# Nanobody designs against a DUF4911 helical surface

A tryptophan on one helix marks this site on the DUF4911 domain-containing protein from Caldisericum exile, a surface of aromatic and aliphatic side chains bordered by charged ones. The binder is a 117-residue nanobody. Every structure here is modeled, and every binding outcome is a prediction drawn from the modeled interface rather than a measurement.

Target: MEDLNEVKKREVVRRIKMKKEWIWFVQAIFEDTHMAAITLGDSESLTFFYDKKNEDFINEYLSKIFAFLEKEDL

Starting nanobody: QVQLQESGGGLVQPGGSLRLSCAASGSLISGSVVGWYRQAPGKQREPVAISLSSGSTRYAEPVKGRFTISRDNAQNKVYLQMNSLKPEDTAVYYCWLFDLGRVPFSWGQGTQVTVSS

This is the structural model for those sequences.
Amino acid sequence: MEDLNEVKKREVVRRIKMKKEWIWFVQAIFEDTHMAAITLGDSESLTFFYDKKNEDFINEYLSKIFAFLEKEDL
Amino acid sequence: QVQLQESGGGLVQPGGSLRLSCAASGSLISGSVVGWYRQAPGKQREPVAISLSSGSTRYAEPVKGRFTISRDNAQNKVYLQMNSLKPEDTAVYYCWLFDLGRVPFSWGQGTQVTVSS
């Protein structure tokens, strides 16, 4: 079992704003990855908790999700 | 190359039902995250329903209790059952598929749903 104190030393906490109609979508997709814990910040933000070693993956995944959500009509 | 083809859209009266289908090829939906989003004219797209790789489902608040996403892994298809339709549901509906890090977000051509008296 991983040492809880070592996990807290590596934990990153980020609050990310987004439109409220996207909150549930982003939260669900990230929970499926098991790479971050997520709580509702307010009606227009999510708070992400993740191990710093995963930060590059988290950033790339967020970028892909937001590109998908913000894509203009084809 | 992943290809998705939506069907089942049409014109329906308020309170009516439609079942959308999405046939996938070039990748298996088994193990993927699949879902539906919609876009009405002049509006931004909005996610509608998700079927997660775990088997769990999630829905946008305006459609909860009225829409049901399902999949048939054997036929490689995704469905959206839409009940109690409202004029606000009028949009082009797109299915999408995503497999974390292996298959990029892919979507189809869309199927028009029009809810009008």

Numbering is sequential along each chain. Replacements always belong to the binder, and the residues they touch belong to the target. Each design is compared with the working design, the best so far.

## 1. I50Q and S53L

In CDR2, Ile50 packs against the target's Trp24 and Phe25, and Ser53 hydrogen-bonds to Asp32. Were the binder to take on I50Q and S53L, the predicted result would be a loss of binding. The variant finds no reliable pose. An amide may suit the aromatic patch poorly, though leucine also removes a hydroxyl.

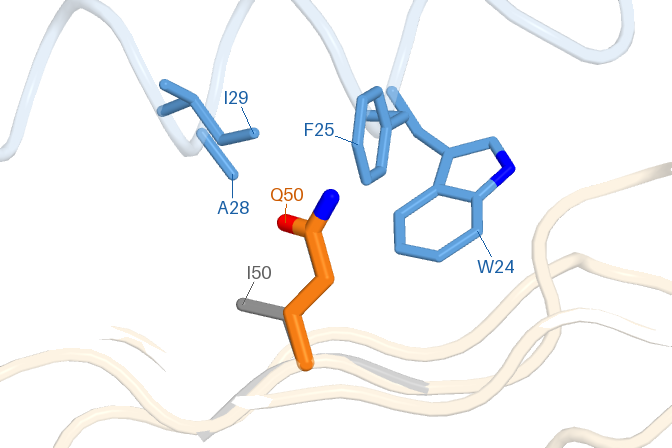
I50Q, overlaid on the earlier pose, near target Trp24, Phe25, Ala28 and Ile29, with the old side chain gray, the new orange and the target blue. Throughout, dashed lines are the polar contacts of just the one model drawn; the description keeps to bonds found in a majority of the models.

## 2. L52N and Y59D

Also in CDR2, Leu52 rests on the target's Ala28 and Asp32, while Tyr59 grazes Trp24. All told, the L52N/Y59D variant is predicted to bind more weakly. Asn52 keeps only Asp32, and Asp59 makes no stable contact. The pose shifts, costing framework contacts with target Lys19 and Phe68, which may explain the decline.

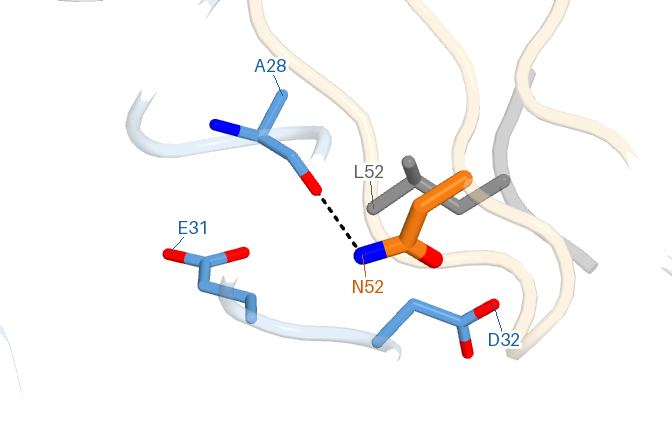
L52N beside target Ala28, Glu31 and Asp32.

## 3. F98L and G101R

In CDR3, Phe98 lies against target Tyr61, and Gly101 has no stable contact. With F98L and G101R, predicted affinity stays about where it is. Leu98 touches both Ile29 and Tyr61, while Arg101 finds no partner. A ring appears dispensable at 98 here, but neither replacement is kept.

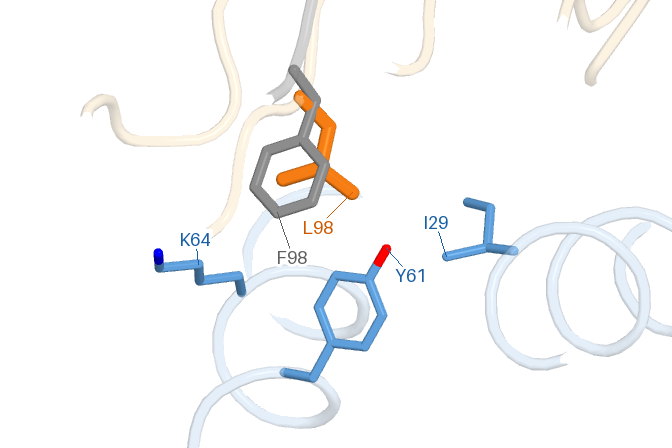
F98L with target Ile29, Tyr61 and Lys64.

## 4. S53V

This replacement removes the hydroxyl of Ser53, which hydrogen-bonds to target Asp32. Under S53V, computed affinity holds steady. Val53 bonds to Asp32 through its backbone, and the binder's Ser54 adds a hydrogen bond, probably compensating. The starting sequence remains the working design.

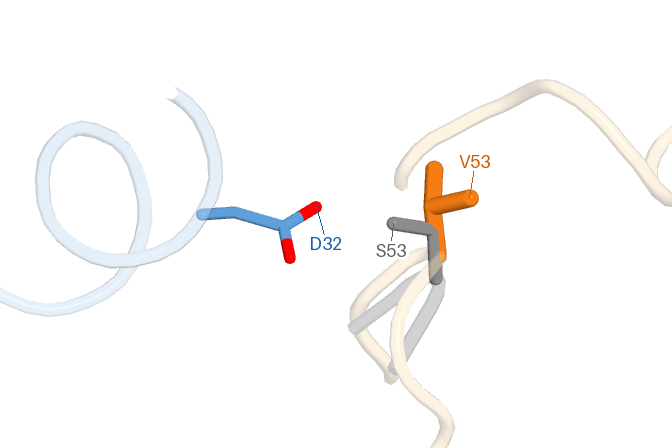
S53V next to target Asp32.

## 5. S32K, V33T and V103I

In CDR1, the binder's Val33 brushes target Asp32. Its Ser32, like Val103 in CDR3, has no lasting contact. After S32K, V33T and V103I, the binder shows a predicted gain in affinity. The new threonine hydrogen-bonds to Asp32, the longer Ile103 reaches Lys64, and Lys32 stays free. Either new contact could help, and all three replacements enter the working design.

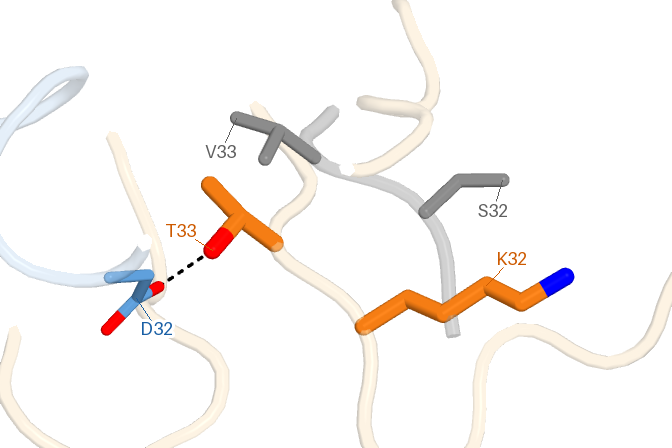
V33T and S32K near target Asp32.

## 6. L52R and W96I

Leu52 touches target Ala28 and Asp32, and Trp96 in CDR3 packs against Phe25. L52R with W96I likely disfavors complex formation in the model. Arg52 adds a salt bridge to Glu31, but Ile96 trades Phe25 for Phe68, and the binder's Phe98 loses Tyr61. The charge pair may not repay the lost aromatic packing.

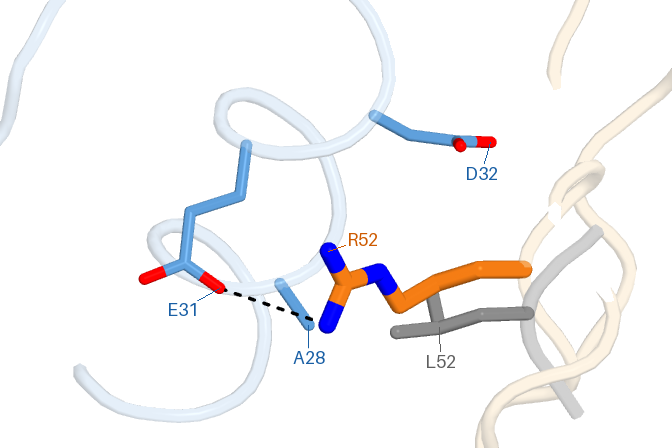
L52R with target Ala28, Glu31 and Asp32.

## 7. L52A, S53Y and F98M

Leu52 and Ser53 both engage target Asp32, with Leu52 also on Ala28, and Phe98 now spans Ile29 and Tyr61. Taking on L52A, S53Y and F98M brings a predicted loss of binding. Met98 keeps both partners and Tyr53 retains the backbone bond, but Ala52 scarcely reaches Asp32. Reduced packing at 52 is one plausible cause.

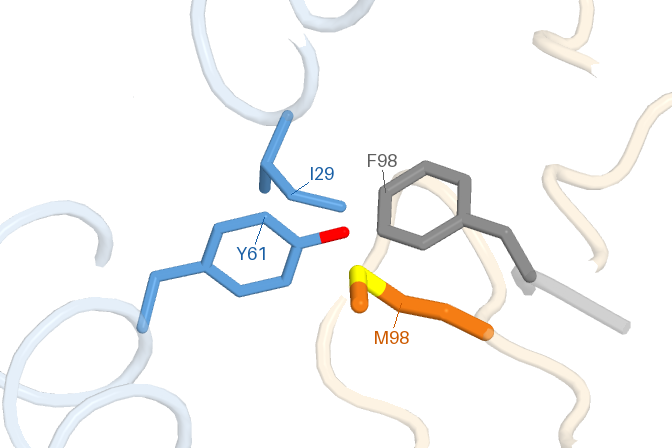
F98M against target Ile29 and Tyr61.

## 8. L52H and G101I

Leu52 sits on target Ala28 and Asp32, and Gly101 skims Tyr61. The L52H/G101I variant is predicted to bind far more weakly. No dependable pose emerges, so contacts cannot show whether the polar ring or the bulkier CDR3 residue is responsible.

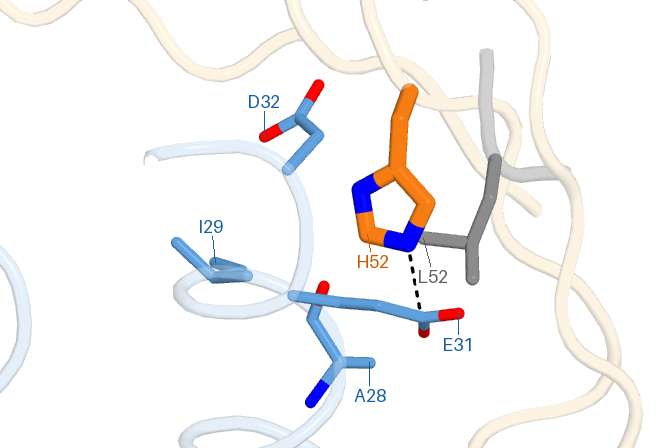
L52H near target Ala28, Ile29, Glu31 and Asp32.

## 9. L52S, L100I and R102Y

Leu52 covers target Ala28 and Asp32, Leu100 in CDR3 meets the target's Thr33, and Arg102 has no settled partner. In the event of L52S, L100I and R102Y, modeled affinity will probably decrease. Ser52 and Ile100 only graze Asp32, and Tyr102 only grazes Tyr61. Two packing contacts give way to marginal ones, a likely source of the loss.

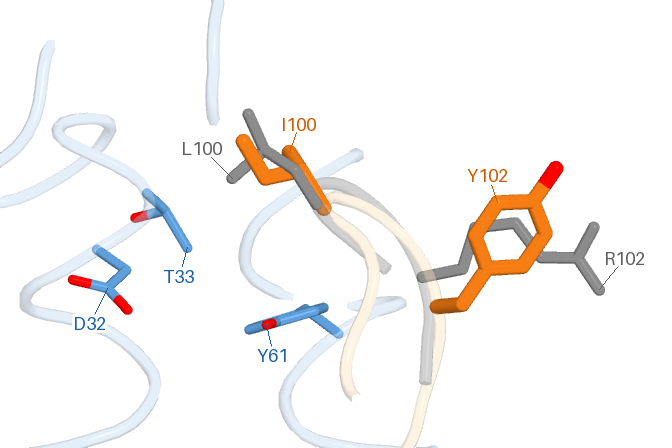
L100I and R102Y with target Asp32, Thr33 and Tyr61.

## 10. P104E

Pro104 in CDR3 makes no stable target contact. Under P104E, predicted affinity goes up. Glu104 makes none either, but its neighbors gain: Ile103 reaches target Phe57 and Glu60, and Phe105 reaches Ile29. Removing the rigid proline may let the loop settle closer. P104E joins the working design.

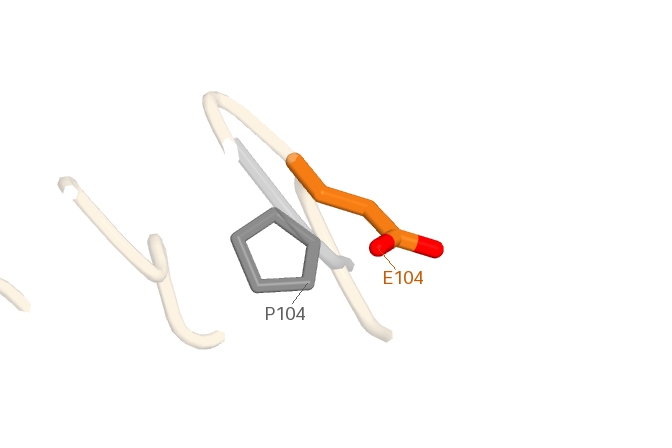
P104E, with no target residue near enough to draw.

## 11. T33R, S53T and R58N

The binder's Thr33 and Ser53 hydrogen-bond to Asp32. Arg58 in CDR2 lies on Trp24 and Ala28 and forms a salt bridge with Glu31. After T33R, S53T and R58N, predicted affinity is on a par with the working design. Arg33 pairs with Asp32 and bonds to the Ile29 backbone, Thr53 keeps a hydrogen bond, and Asn58 packs without the salt bridge. One charge pair may offset the other; none of the replacements is kept.

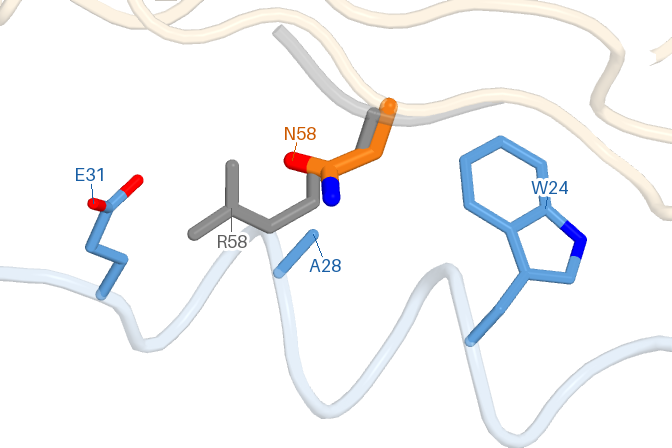
R58N with target Trp24, Ala28 and Glu31.

## 12. L52I, F98I and I103R

Leu52 now touches target Glu31 and Asp32, and Phe98 touches Ile29 and Tyr61. Ile103 lies along Phe57, Glu60, Tyr61 and Lys64, with a backbone hydrogen bond to the lysine. L52I, F98I and I103R are expected to disfavor complex formation. Ile98 keeps its partners, Ile52 loses Glu31, and Arg103 gains a salt bridge to Glu60 but drops the backbone bond. Close fit may matter more than added charge.

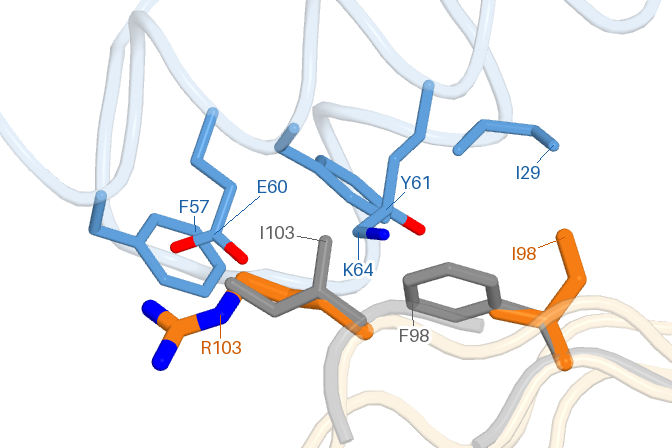
I103R and F98I among target Ile29, Phe57, Glu60, Tyr61 and Lys64.

## 13. T33V and R58Y

The binder's Thr33 hydrogen-bonds to Asp32, while Arg58 covers Trp24 and Ala28 and pairs with Glu31. Were the binder to adopt T33V and R58Y, the predicted result would be improved binding. The restored Val33 packs on Asp32. Tyr58 lies across all three of arginine's partners and hydrogen-bonds to Glu31, and Leu100 gains a backbone bond to Tyr61. A ring tipped with a hydroxyl plausibly suits this mixed patch, though its effect is not isolated. Both replacements carry forward.

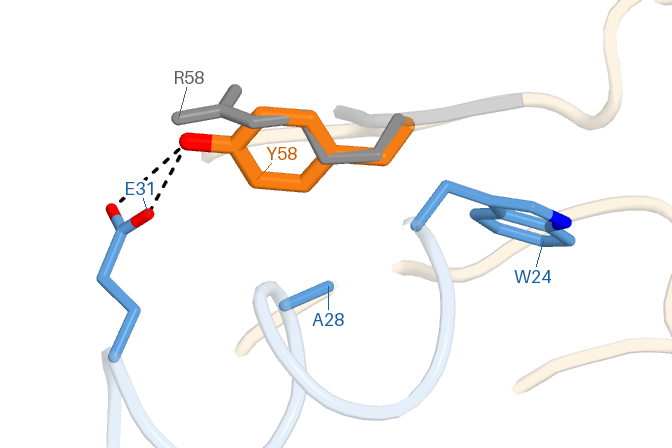
R58Y over target Trp24, Ala28 and Glu31.

## 14. I50V, F98N and I103Y

Ile50 contacts target Trp24 and Phe25, Phe98 contacts Ile29 and Tyr61, and Ile103 contacts Glu60, Tyr61 and Lys64. Overall, the I50V/F98N/I103Y variant binds more weakly in the prediction. Val50 keeps both rings. Asn98 hydrogen-bonds to Tyr61 but leaves Ile29, and Tyr103 reaches Phe57 but leaves Lys64. With Leu100's backbone bond also gone, CDR3 seems less well seated.

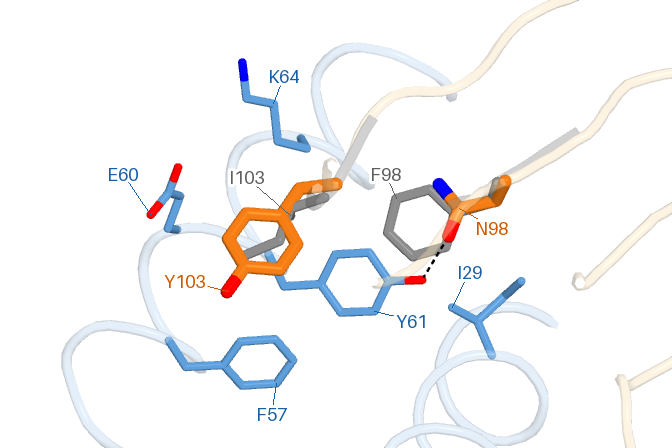
I103Y and F98N among target Ile29, Phe57, Glu60, Tyr61 and Lys64.

## 15. I50F, L52F and L100V

Ile50 meets target Trp24 and Phe25, and Leu52 meets Glu31 and Asp32. Leu100 touches the target's Asp32 and Thr33 and bonds to Tyr61. With I50F, L52F and L100V, predicted affinity falls steeply. Phe50 loses Phe25, Phe52 swaps Glu31 for Ala28, and Val100 loses Asp32. The pose moves and framework Tyr37 leaves Phe68, suggesting that two added rings crowd the interface.

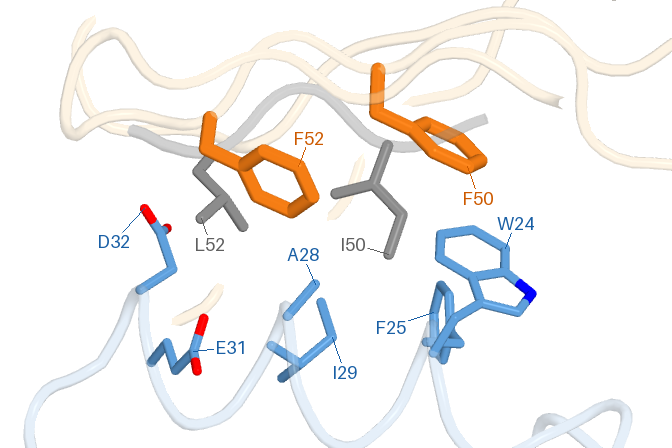
L52F and I50F beside target Trp24, Phe25, Ala28, Ile29, Glu31 and Asp32.

## 16. L28P, S53V and S56R

Leu28 in CDR1 has no stable contact. In CDR2, Ser53 bonds to target Asp32 and Ser56 brushes Glu31. Under L28P, S53V and S56R, computed affinity is essentially unchanged. Pro28 stays free, Val53 keeps the backbone bond, and Arg56 forms a salt bridge with Glu31, perhaps too exposed to add much. The working design stands.

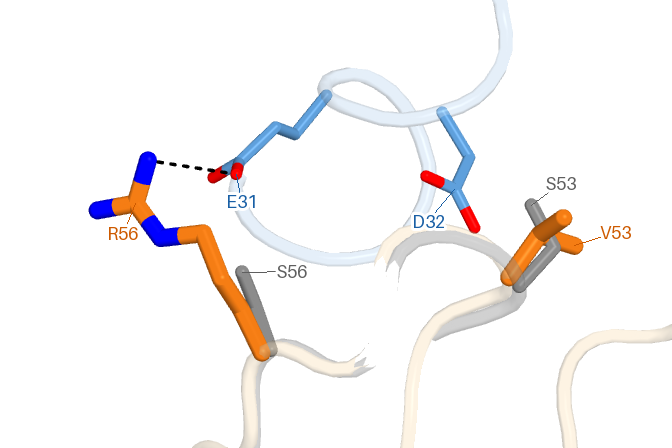
S53V and S56R with target Glu31 and Asp32.

## 17. I50E and I103W

Ile50 rests on target Trp24 and Phe25, and Ile103 on Glu60, Tyr61 and Lys64. After I50E and I103W, the binder shows a large predicted loss of affinity. It has no credible pose. A charge against the aromatic patch is probably costly, although the bulky tryptophan could contribute.

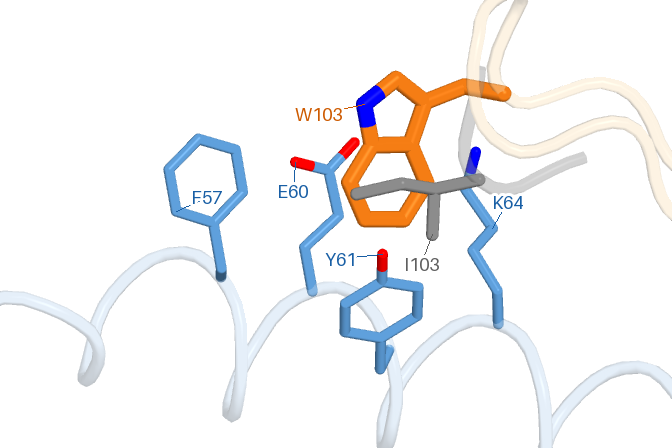
I103W near target Phe57, Glu60, Tyr61 and Lys64.

## 18. G31D and S53V

The binder's Gly31 in CDR1 has no lasting contact, and Ser53 bonds to target Asp32 through side chain and backbone. G31D with S53V likely leaves modeled complex formation unaffected. Asp31 finds no partner, while Val53 packs on Asp32 and keeps the backbone bond, again suggesting that the hydroxyl is optional. Neither is kept.

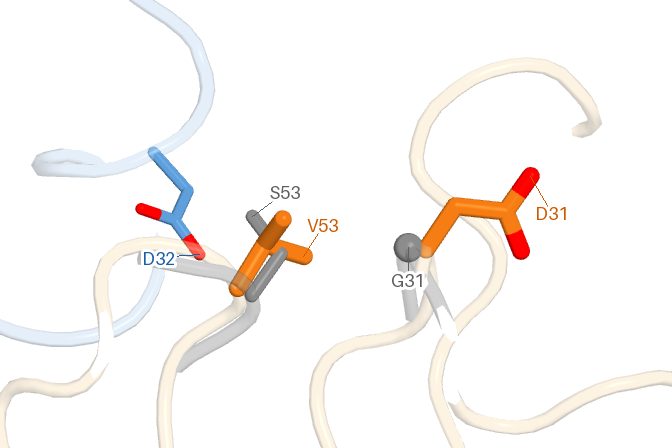
S53V and G31D near target Asp32.

## The resulting design

Design 13 is the best overall, predicted to bind far better than the start, with a confidently modeled interface. It carries S32K, R58Y, V103I and P104E, with position 33 back at valine.

Final nanobody: QVQLQESGGGLVQPGGSLRLSCAASGSLISGKVVGWYRQAPGKQREPVAISLSSGSTYYAEPVKGRFTISRDNAQNKVYLQMNSLKPEDTAVYYCWLFDLGRIEFSWGQGTQVTVSS

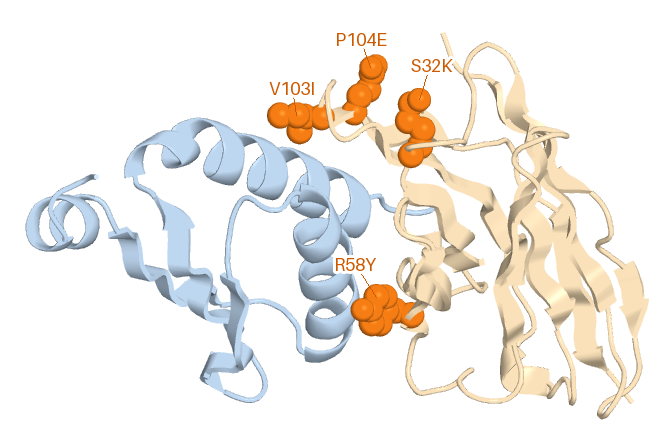
The final complex, with the target pale blue, the binder pale orange and side chains that differ from the start as orange spheres.

## What the target wants

The predictions favor hydrophobic cover for the target's Trp24, Phe25 and Phe68, supplied by binder Tyr37, Pro47, Ile50, Trp96, Phe105 and Trp107. Framework Gln44 and Arg45 add hydrogen bonds to Lys19 and the Phe68 backbone.

They also favor medium aliphatic side chains at binder positions 50 and 52. Every design changing Ile50 or Leu52 is predicted to be weaker, though always alongside other replacements. Near the target's Glu31 and Asp32, tyrosine suits position 58, and serine, threonine or valine suits 53.

In CDR3, the models favor phenylalanine or leucine at 98, leucine at 100 and isoleucine at 103, around the target's Ile29, Tyr61 and Lys64. Glutamate in place of proline at 104 is the only isolated predicted gain. The predictions argue against polar or bulky residues at 50 and 52, large residues at 103, and trading packing for salt bridges.